# Mutations at the interface of a minibinder and an S24 family peptidase

The target was an S24 family peptidase from Lactobacillales.

Target sequence: MIPYQVEEEQSLSAGRGEAYTDEVGKDVVYWDKDIKHDRAIVIRGNSMEPDYHYGQIALIKYQGCVDINGDVYAVDDIDRGLAYIKSVYVEDDYIRLVSLNDDIDFEGNRLFPDILLPRDENTRIIGKVVEAFTPIEKNF

Starting minibinder sequence: MTELERRMAAFKEKYPEVMEKFIETYLNPNAPDKAKGKAELKKLVAKASPEDYEEFKEIFREVMAERQ

Co-folded model of the target and the binder:
Amino acid sequence: MIPYQVEEEQSLSAGRGEAYTDEVGKDVVYWDKDIKHDRAIVIRGNSMEPDYHYGQIALIKYQGCVDINGDVYAVDDIDRGLAYIKSVYVEDDYIRLVSLNDDIDFEGNRLFPDILLPRDENTRIIGKVVEAFTPIEKNF
Amino acid sequence: MTELERRMAAFKEKYPEVMEKFIETYLNPNAPDKAKGKAELKKLVAKASPEDYEEFKEIFREVMAERQ
């Protein structure tokens, strides 16, 4: 069993600096595969279902750009201090974050509409999600 | 405790079945019949006062925004 040091999903955002990092807790989970990665984070959303589930561990390999439109990346929305894991498209004026969960609410609106971020220094591509897994001995 | 958590707890005290159905239907990836759950949630929340119905919609929106 291979140990993985895991962080909360929002620890990916550079947001408010040291106060944010001082509050980041780390935990250890185990998996039988050994996957090269730079960050391991706990998924705290439902927007990427059915491919990714709340409480799964996403493995991120640092990469500063989107090399394949539609692939899944971790992105830092610096203005809002929020991080996202989404299918990402680089467009002429914007970076489009697309949620794979296309479900609707009971009033007919999409649960997770696309997010448009500026194509400038306030949108940081953190890296590619290279793997995700469900920890056997931990419920997040 | 966050403000959203406080509002959820207060609403759950008043409408436990609404909150239970919401969590099962929208937050449980293994829900066995989402269409049935959505229909049941709609019926349950329709029994709430107009003010409580609006409160539920705000809670719903904020929870799903956190689940981005």

All structures and outcomes here were computed predictions, not measurements.

## The binder's C-terminus and central helices

Trial 1 combined the binder mutations Y26->M, E66->Q and R67->W. Y26, in helix 2, had hydrogen-bonded to the backbone of target F106 and touched target L111. In helix 4, E66 had grazed target R44, while R67 lay against target G45, N46, Y54 and F112. The result was a large predicted loss, and the starting design remained the baseline. The model could not place the variant reliably, so its contacts offered no explanation.

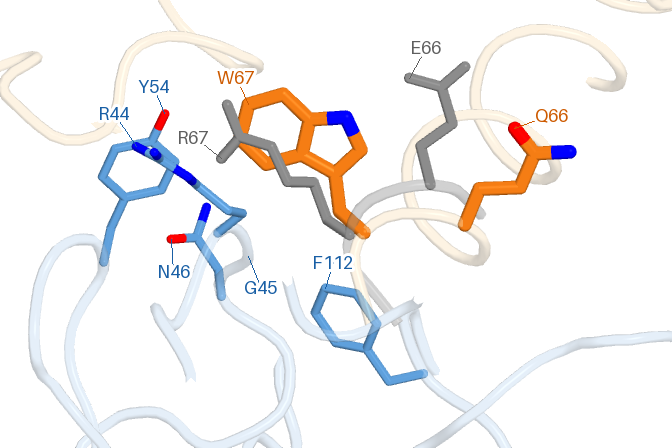
R67->W and E66->Q beside target R44, G45, N46, Y54 and F112, with old side chains gray, new ones orange and target residues blue. These views use one predicted model apiece and draw its polar contacts as dashes; the text counts only contacts that most of the models share.

Trial 2 paired K38->E in helix 3 with Q68->S at the C-terminus. K38 had formed a salt bridge with target D103 and a hydrogen bond to the target I104 backbone; Q68 had hydrogen-bonded to target S47 and K86. Predicted affinity fell, and the pair was dropped. E38 rested on target F106, while S68 kept a bond to target K86 but lost the backbone hydrogen bonds. Salt bridges to target D103 and E107 also disappeared, so either end of the interface could have been responsible.

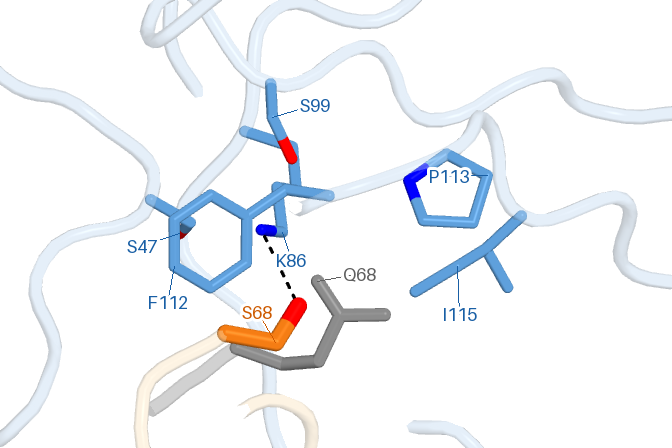
Q68->S with target S47, K86, F112 and their neighbors.

Trial 3 tested Y26->M alone, removing the hydroxyl that had bonded to the target F106 backbone. It was predicted to be neutral and was not kept. M26 only brushed the target, but binder L41 and K42 now met target F106, perhaps compensating. This mutation alone was therefore unlikely to explain trial 1.

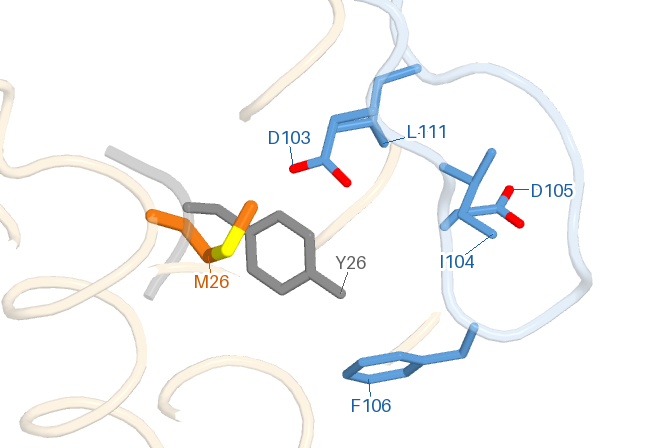
Y26->M beside target residues D103 to F106 and L111.

Trial 4 introduced K38->A, trimming the lysine that had reached target D103 and I104. Predicted affinity rose sharply, and the variant became the baseline. A38 hardly reached target F106, but binder L41 settled against that ring, Y26 gained a hydrogen bond to the target I104 backbone, and binder K34 added a salt bridge to target E49. The long lysine had probably kept its neighbors from fitting closely around this target loop, at a cost that outweighed its own bonds.

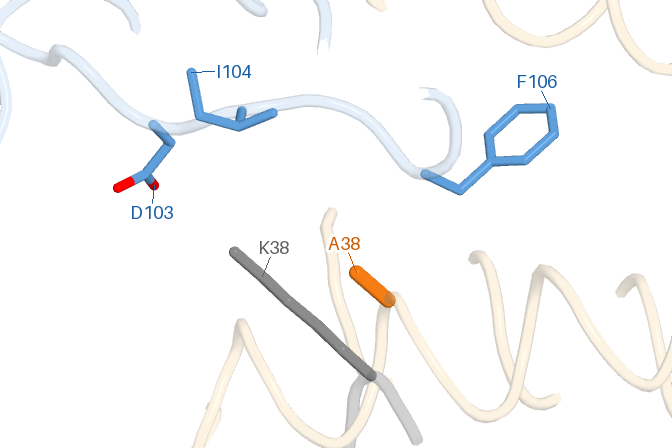
K38->A with target D103, I104 and F106.

## Helix 4 and the target's loops

Trial 5 made three mutations in helix 4: K57->R, R61->K and R67->M. K57 had paired with target E107, R61 had no lasting contact, and R67 had lain on target G45, Y54 and F112 while bonding to target N46. The set was predicted to be beneficial, and all three entered the baseline. R57 kept the salt bridge and K61 stayed unengaged. M67 covered the same patch, its backbone bonding to those of target N46 and S47. An uncharged, flexible chain plausibly suited this partly aromatic surface, although its contribution was not isolated.

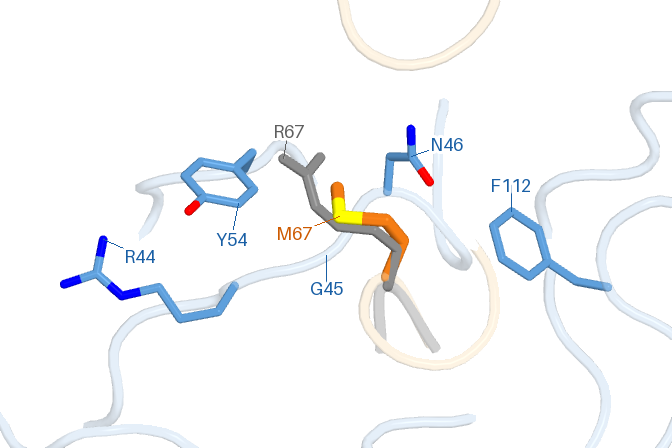
R67->M with target R44, G45, N46, Y54 and F112.

Trial 6 combined Y53->V, R57->H and M67->F. Y53 had touched target F106 and hydrogen-bonded to target E107, the salt-bridge partner of R57, while M67 occupied the patch by target Y54. By the model, the variant was much less likely to bind, and it was discarded. V53 lost steady contact, H57 formed no salt bridge, and F67 kept the backbone bonds but no longer lay against target N46. Losing both polar links to target E107 was one plausible cause.

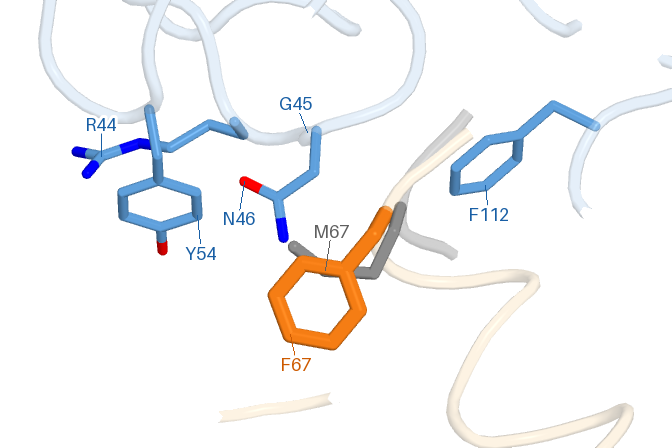
M67->F beside target G45, N46, Y54 and F112.

In trial 7, F56->Y added a hydroxyl to a helix 4 ring that rested on target F106. The predicted loss was large, and F56 stayed. Y56 touched the same residue, so the contacts did not explain the result; the hydroxyl may have been buried without a partner.

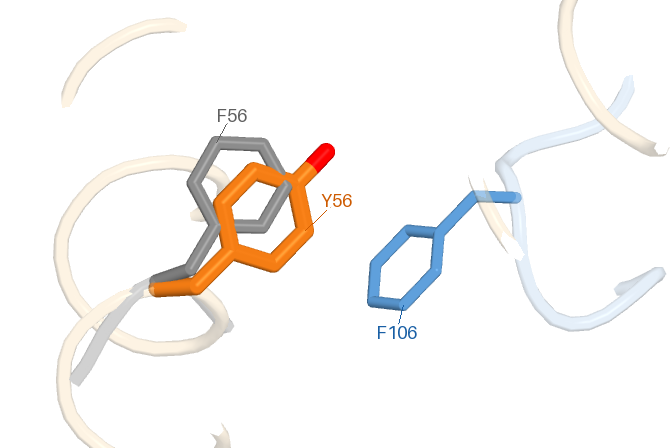
F56->Y next to target F106.

Trial 8 brought together K34->H, M64->Y and Q68->H. K34 had paired with target D103, M64 had rested on target L111 and F112, and Q68 had bonded to target S47 and K86. The combination was predicted to be strongly deleterious and was rejected. No dependable binding arrangement emerged, leaving crowding by the new rings and loss of the lysine's charge as conjectures.

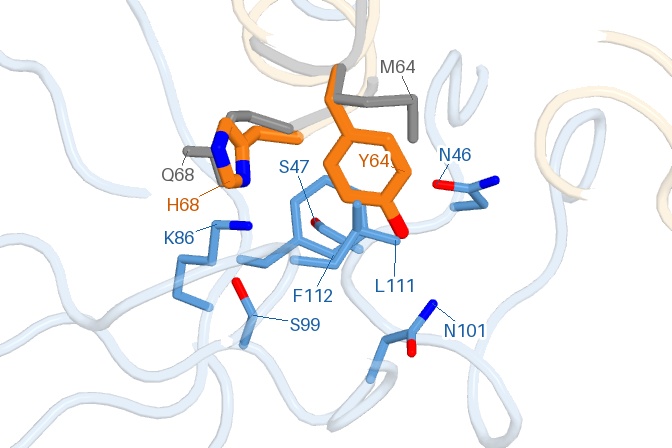
Q68->H and M64->Y, with the variant overlaid on the earlier design's pose, near target S47, K86, L111 and F112.

Trial 9 made F60->Y in helix 4, where the ring had contacted target D105, F106 and L111. Predicted affinity dropped steeply, so F60 was retained. Y60 kept those neighbors, but binder M67 lost target G45 and Y54, and Q68 lost a hydrogen bond to target K86. Accommodating the hydroxyl may have disturbed the seating of the binder's C-terminus.

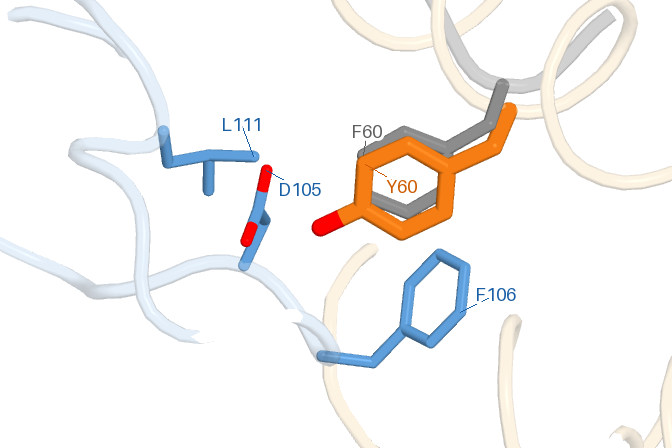
F60->Y among target D105, F106 and L111.

## Helix 2 and the end of helix 4

Trial 10 reversed a charge with E20->R, at a helix 2 position with no persistent target contact. The mutation was predicted to be neutral, and the baseline stood. R20 was equally unengaged, presumably too distant for its charge to matter.

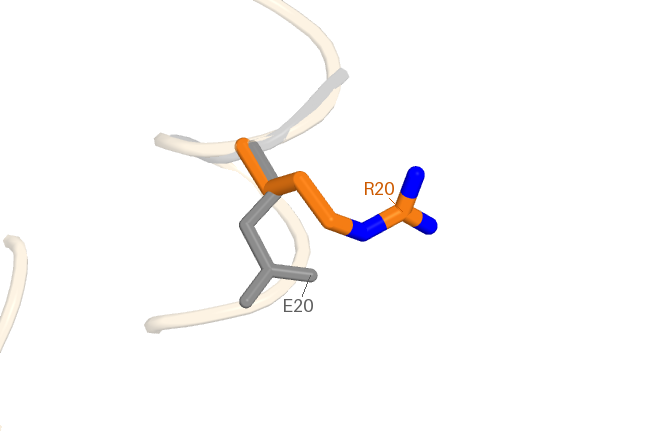
E20->R, with no target residue near enough to draw.

Trial 11 placed M67->L on the patch formed by target G45, N46, Y54 and F112. Predicted affinity was essentially unchanged, and M67 was kept. Leucine reproduced both the packing and the backbone hydrogen bonds, suggesting that a medium-sized aliphatic chain sufficed here, with or without sulfur.

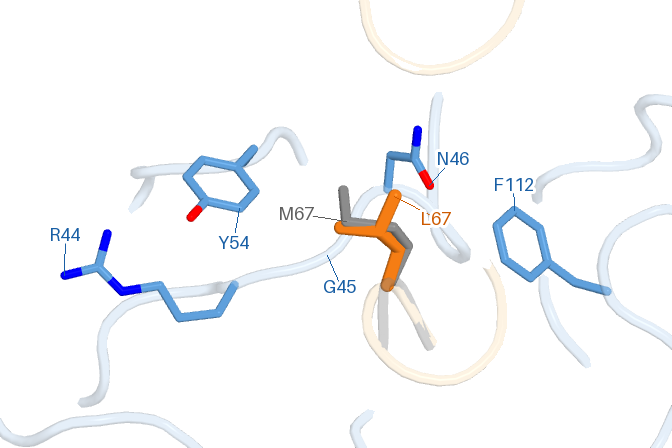
M67->L with target G45, N46, Y54 and F112.

Trial 12 paired Y26->V with E66->P. In the baseline, Y26 hydrogen-bonded to target N46, I104 and F106 and lay against target D105 and L111, whereas E66 only skimmed target R44. A large predicted loss followed, and neither mutation was kept. V26 had no stable contact, the binder shifted, and its F60 and M64 lost target L111 and F112, respectively. Valine was probably too short to reach the loop, and proline, lacking a backbone NH, may have distorted helix 4.

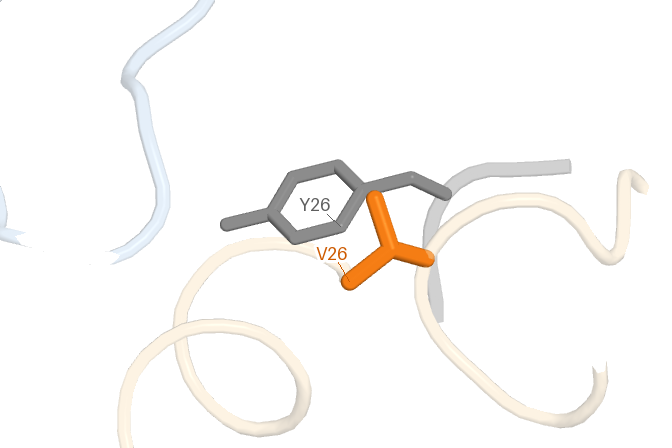
Y26->V, with the old binder overlaid on the new pose and no target residue near enough to draw.

Trial 13 combined Y26->T, F60->H and Q68->M. Both aromatic residues had touched target D105 and L111, and Q68 had bonded to target S47 and K86. The model rated the variant less likely to bind, leaving the baseline in place. Of their former partners, T26 kept only target L111 and H60 only target F106. M68 retained its backbone bonds and reached target I115, but lost the side-chain bond to target K86. The new packing apparently did not repay these losses.

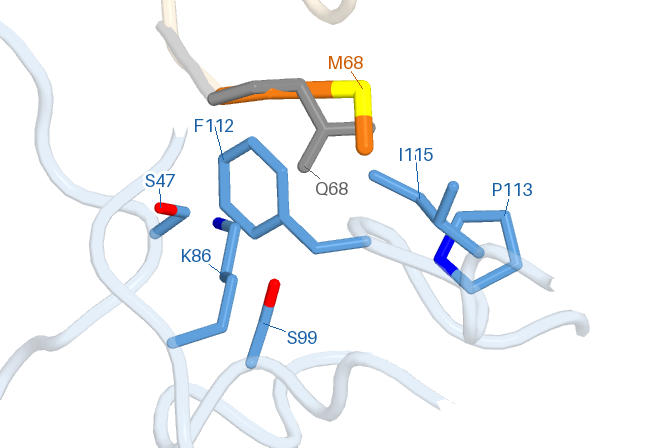
Q68->M near target S47, K86, F112 and I115.

Trial 14 enlarged two side chains through Y26->W and K34->R. Y26 had bonded to the backbone of target I104 and F106, and K34 had paired with target D103. The pair was predicted to be strongly deleterious and was dropped. R34 preserved the salt bridge, but W26 lost the hydrogen bonds to target N46 and F106, and binder M67 no longer packed against target G45 and N46. The bulkier indole may have fitted poorly between the loops, though the arginine could also have contributed.

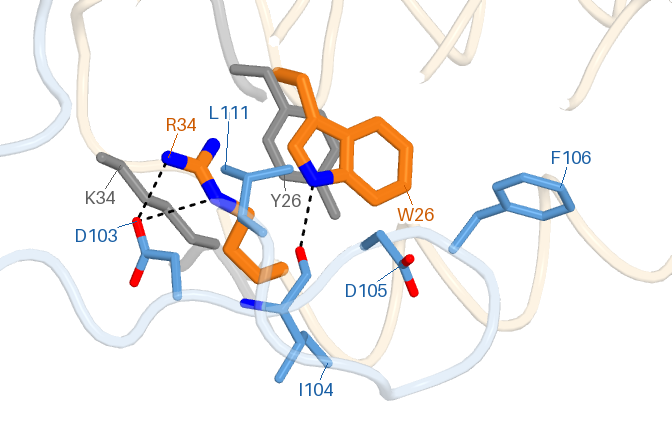
Y26->W and K34->R beside target residues D103 to F106 and L111.

## Around target F106 and F112

Trial 15 changed two neighbors of target F106, with L41->M in helix 3 and F56->L in helix 4. Predicted affinity fell sharply, and the baseline held. Both replacements still touched the ring, although binder K42 no longer did. Together with trial 7, this suggested that the pocket depended on exact shape as well as hydrophobicity.

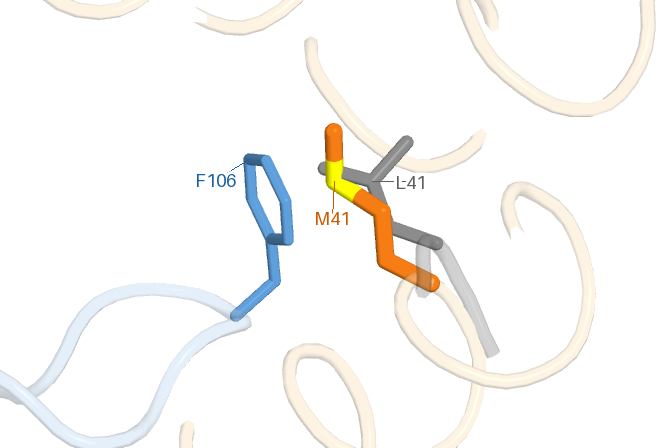
L41->M next to target F106.

Trial 16 combined Y26->W, M64->L and Q68->E. Y26 had bonded to target N46, I104 and F106, M64 had spanned target L111 and F112, and Q68 had bonded to target S47 and K86. The variant was rejected with a large predicted loss. W26 hydrogen-bonded only to target I104, L64 lost target F112, and E68 lost its hydrogen bonds without forming a salt bridge to target K86. Each mutation gave up contacts, so the cost may have been shared.

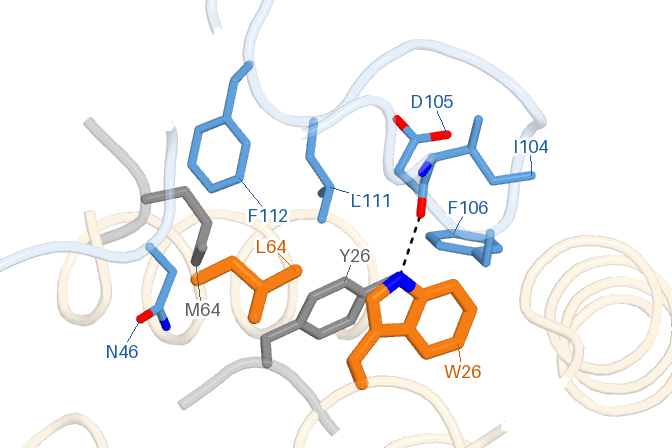
Y26->W and M64->L with target N46, I104, F106, L111 and F112.

## The rim of the interface

Trial 17 replaced two helix 4 glutamates through E58->Q and E66->L. E58 had no regular target contact, and E66 had only grazed target R44. The result was a predicted gain, and both mutations joined the baseline. Q58 and L66 engaged the target no more than before, so contacts did not account for it. Removing negative charge may have eased long-range repulsion from the acidic target.

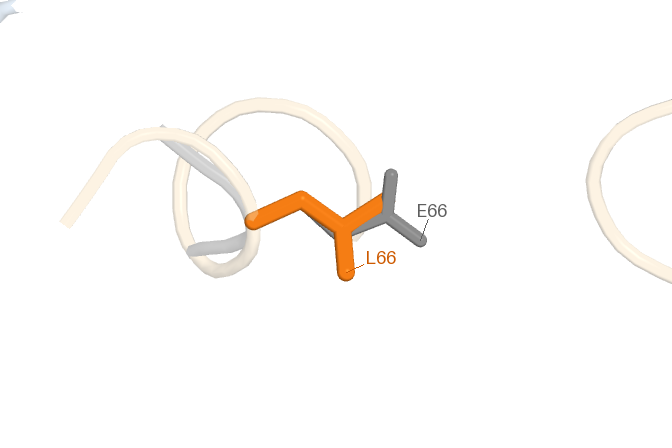
E66->L, with no target residue close enough to be shown.

Trial 18 combined N28->D in a loop with A38->K and E40->I in helix 3. N28 and E40 had no steady partners on the target, and A38 had lightly touched target D105 and F106. The set was predicted to be deleterious and was not adopted. D28 and I40 remained unengaged. K38 regained its salt bridge to target D103, but binder K34 lost its own, and binder V45 lost target F106. This fitted the crowding inferred in trial 4, although the lysine was not tested alone here.

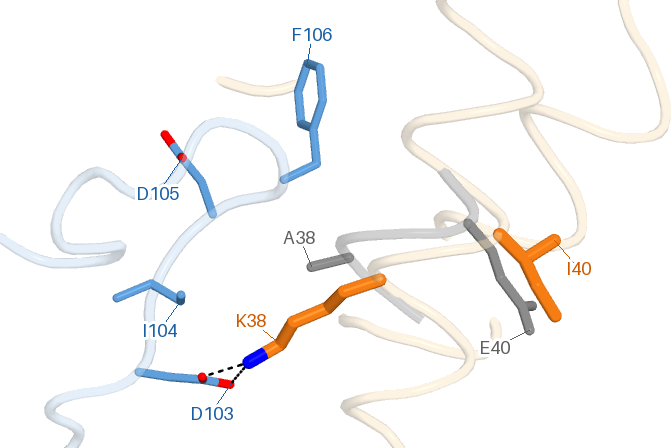
A38->K and E40->I with target D103, I104, D105 and F106.

## What the predictions favor at this target

The best design came from trial 17 and carried K38->A, K57->R, E58->Q, R61->K, E66->L and R67->M. Its interface was modelled with confidence, and it was predicted to be far more likely to bind than the starting design.

Final sequence: MTELERRMAAFKEKYPEVMEKFIETYLNPNAPDKAKGAAELKKLVAKASPEDYEEFRQIFKEVMALMQ

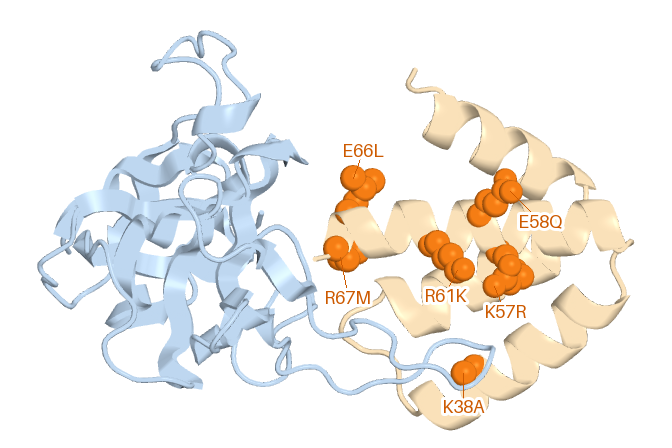
The whole final complex, with the target pale blue, the binder pale orange and side chains that differ from the start as orange spheres.

The predictions favored a closely fitting pocket around target F106, built from binder L41, K42, V45, Y53, F56 and F60, with a small residue nearby at position 38. Positions 56 and 60 preferred phenylalanine: adding a hydroxyl to either was enough for a large predicted loss. Binder Y26 linked the target's loops through hydrogen bonds. Methionine was tolerated there in the starting design, while valine, threonine and tryptophan appeared only in unfavorable combinations.

Around the pocket, the favored design met target D103 and E107 with positive side chains at binder positions 34 and 57, supported by a hydrogen bond from Y53. At the C-terminal end, the predictions favored methionine at 64 over target L111 and F112, methionine or leucine at 67 by target Y54, and glutamine at 68 bonding to target K86. Uncharged residues at 58 and 66 were favored as a pair.

The clearest things to avoid were lysine at binder position 38 and tyrosine at 56 or 60. Aromatic residues at 64 or 67, proline at 66 and replacements for Q68 were also suspect, though only on the evidence of combined mutations.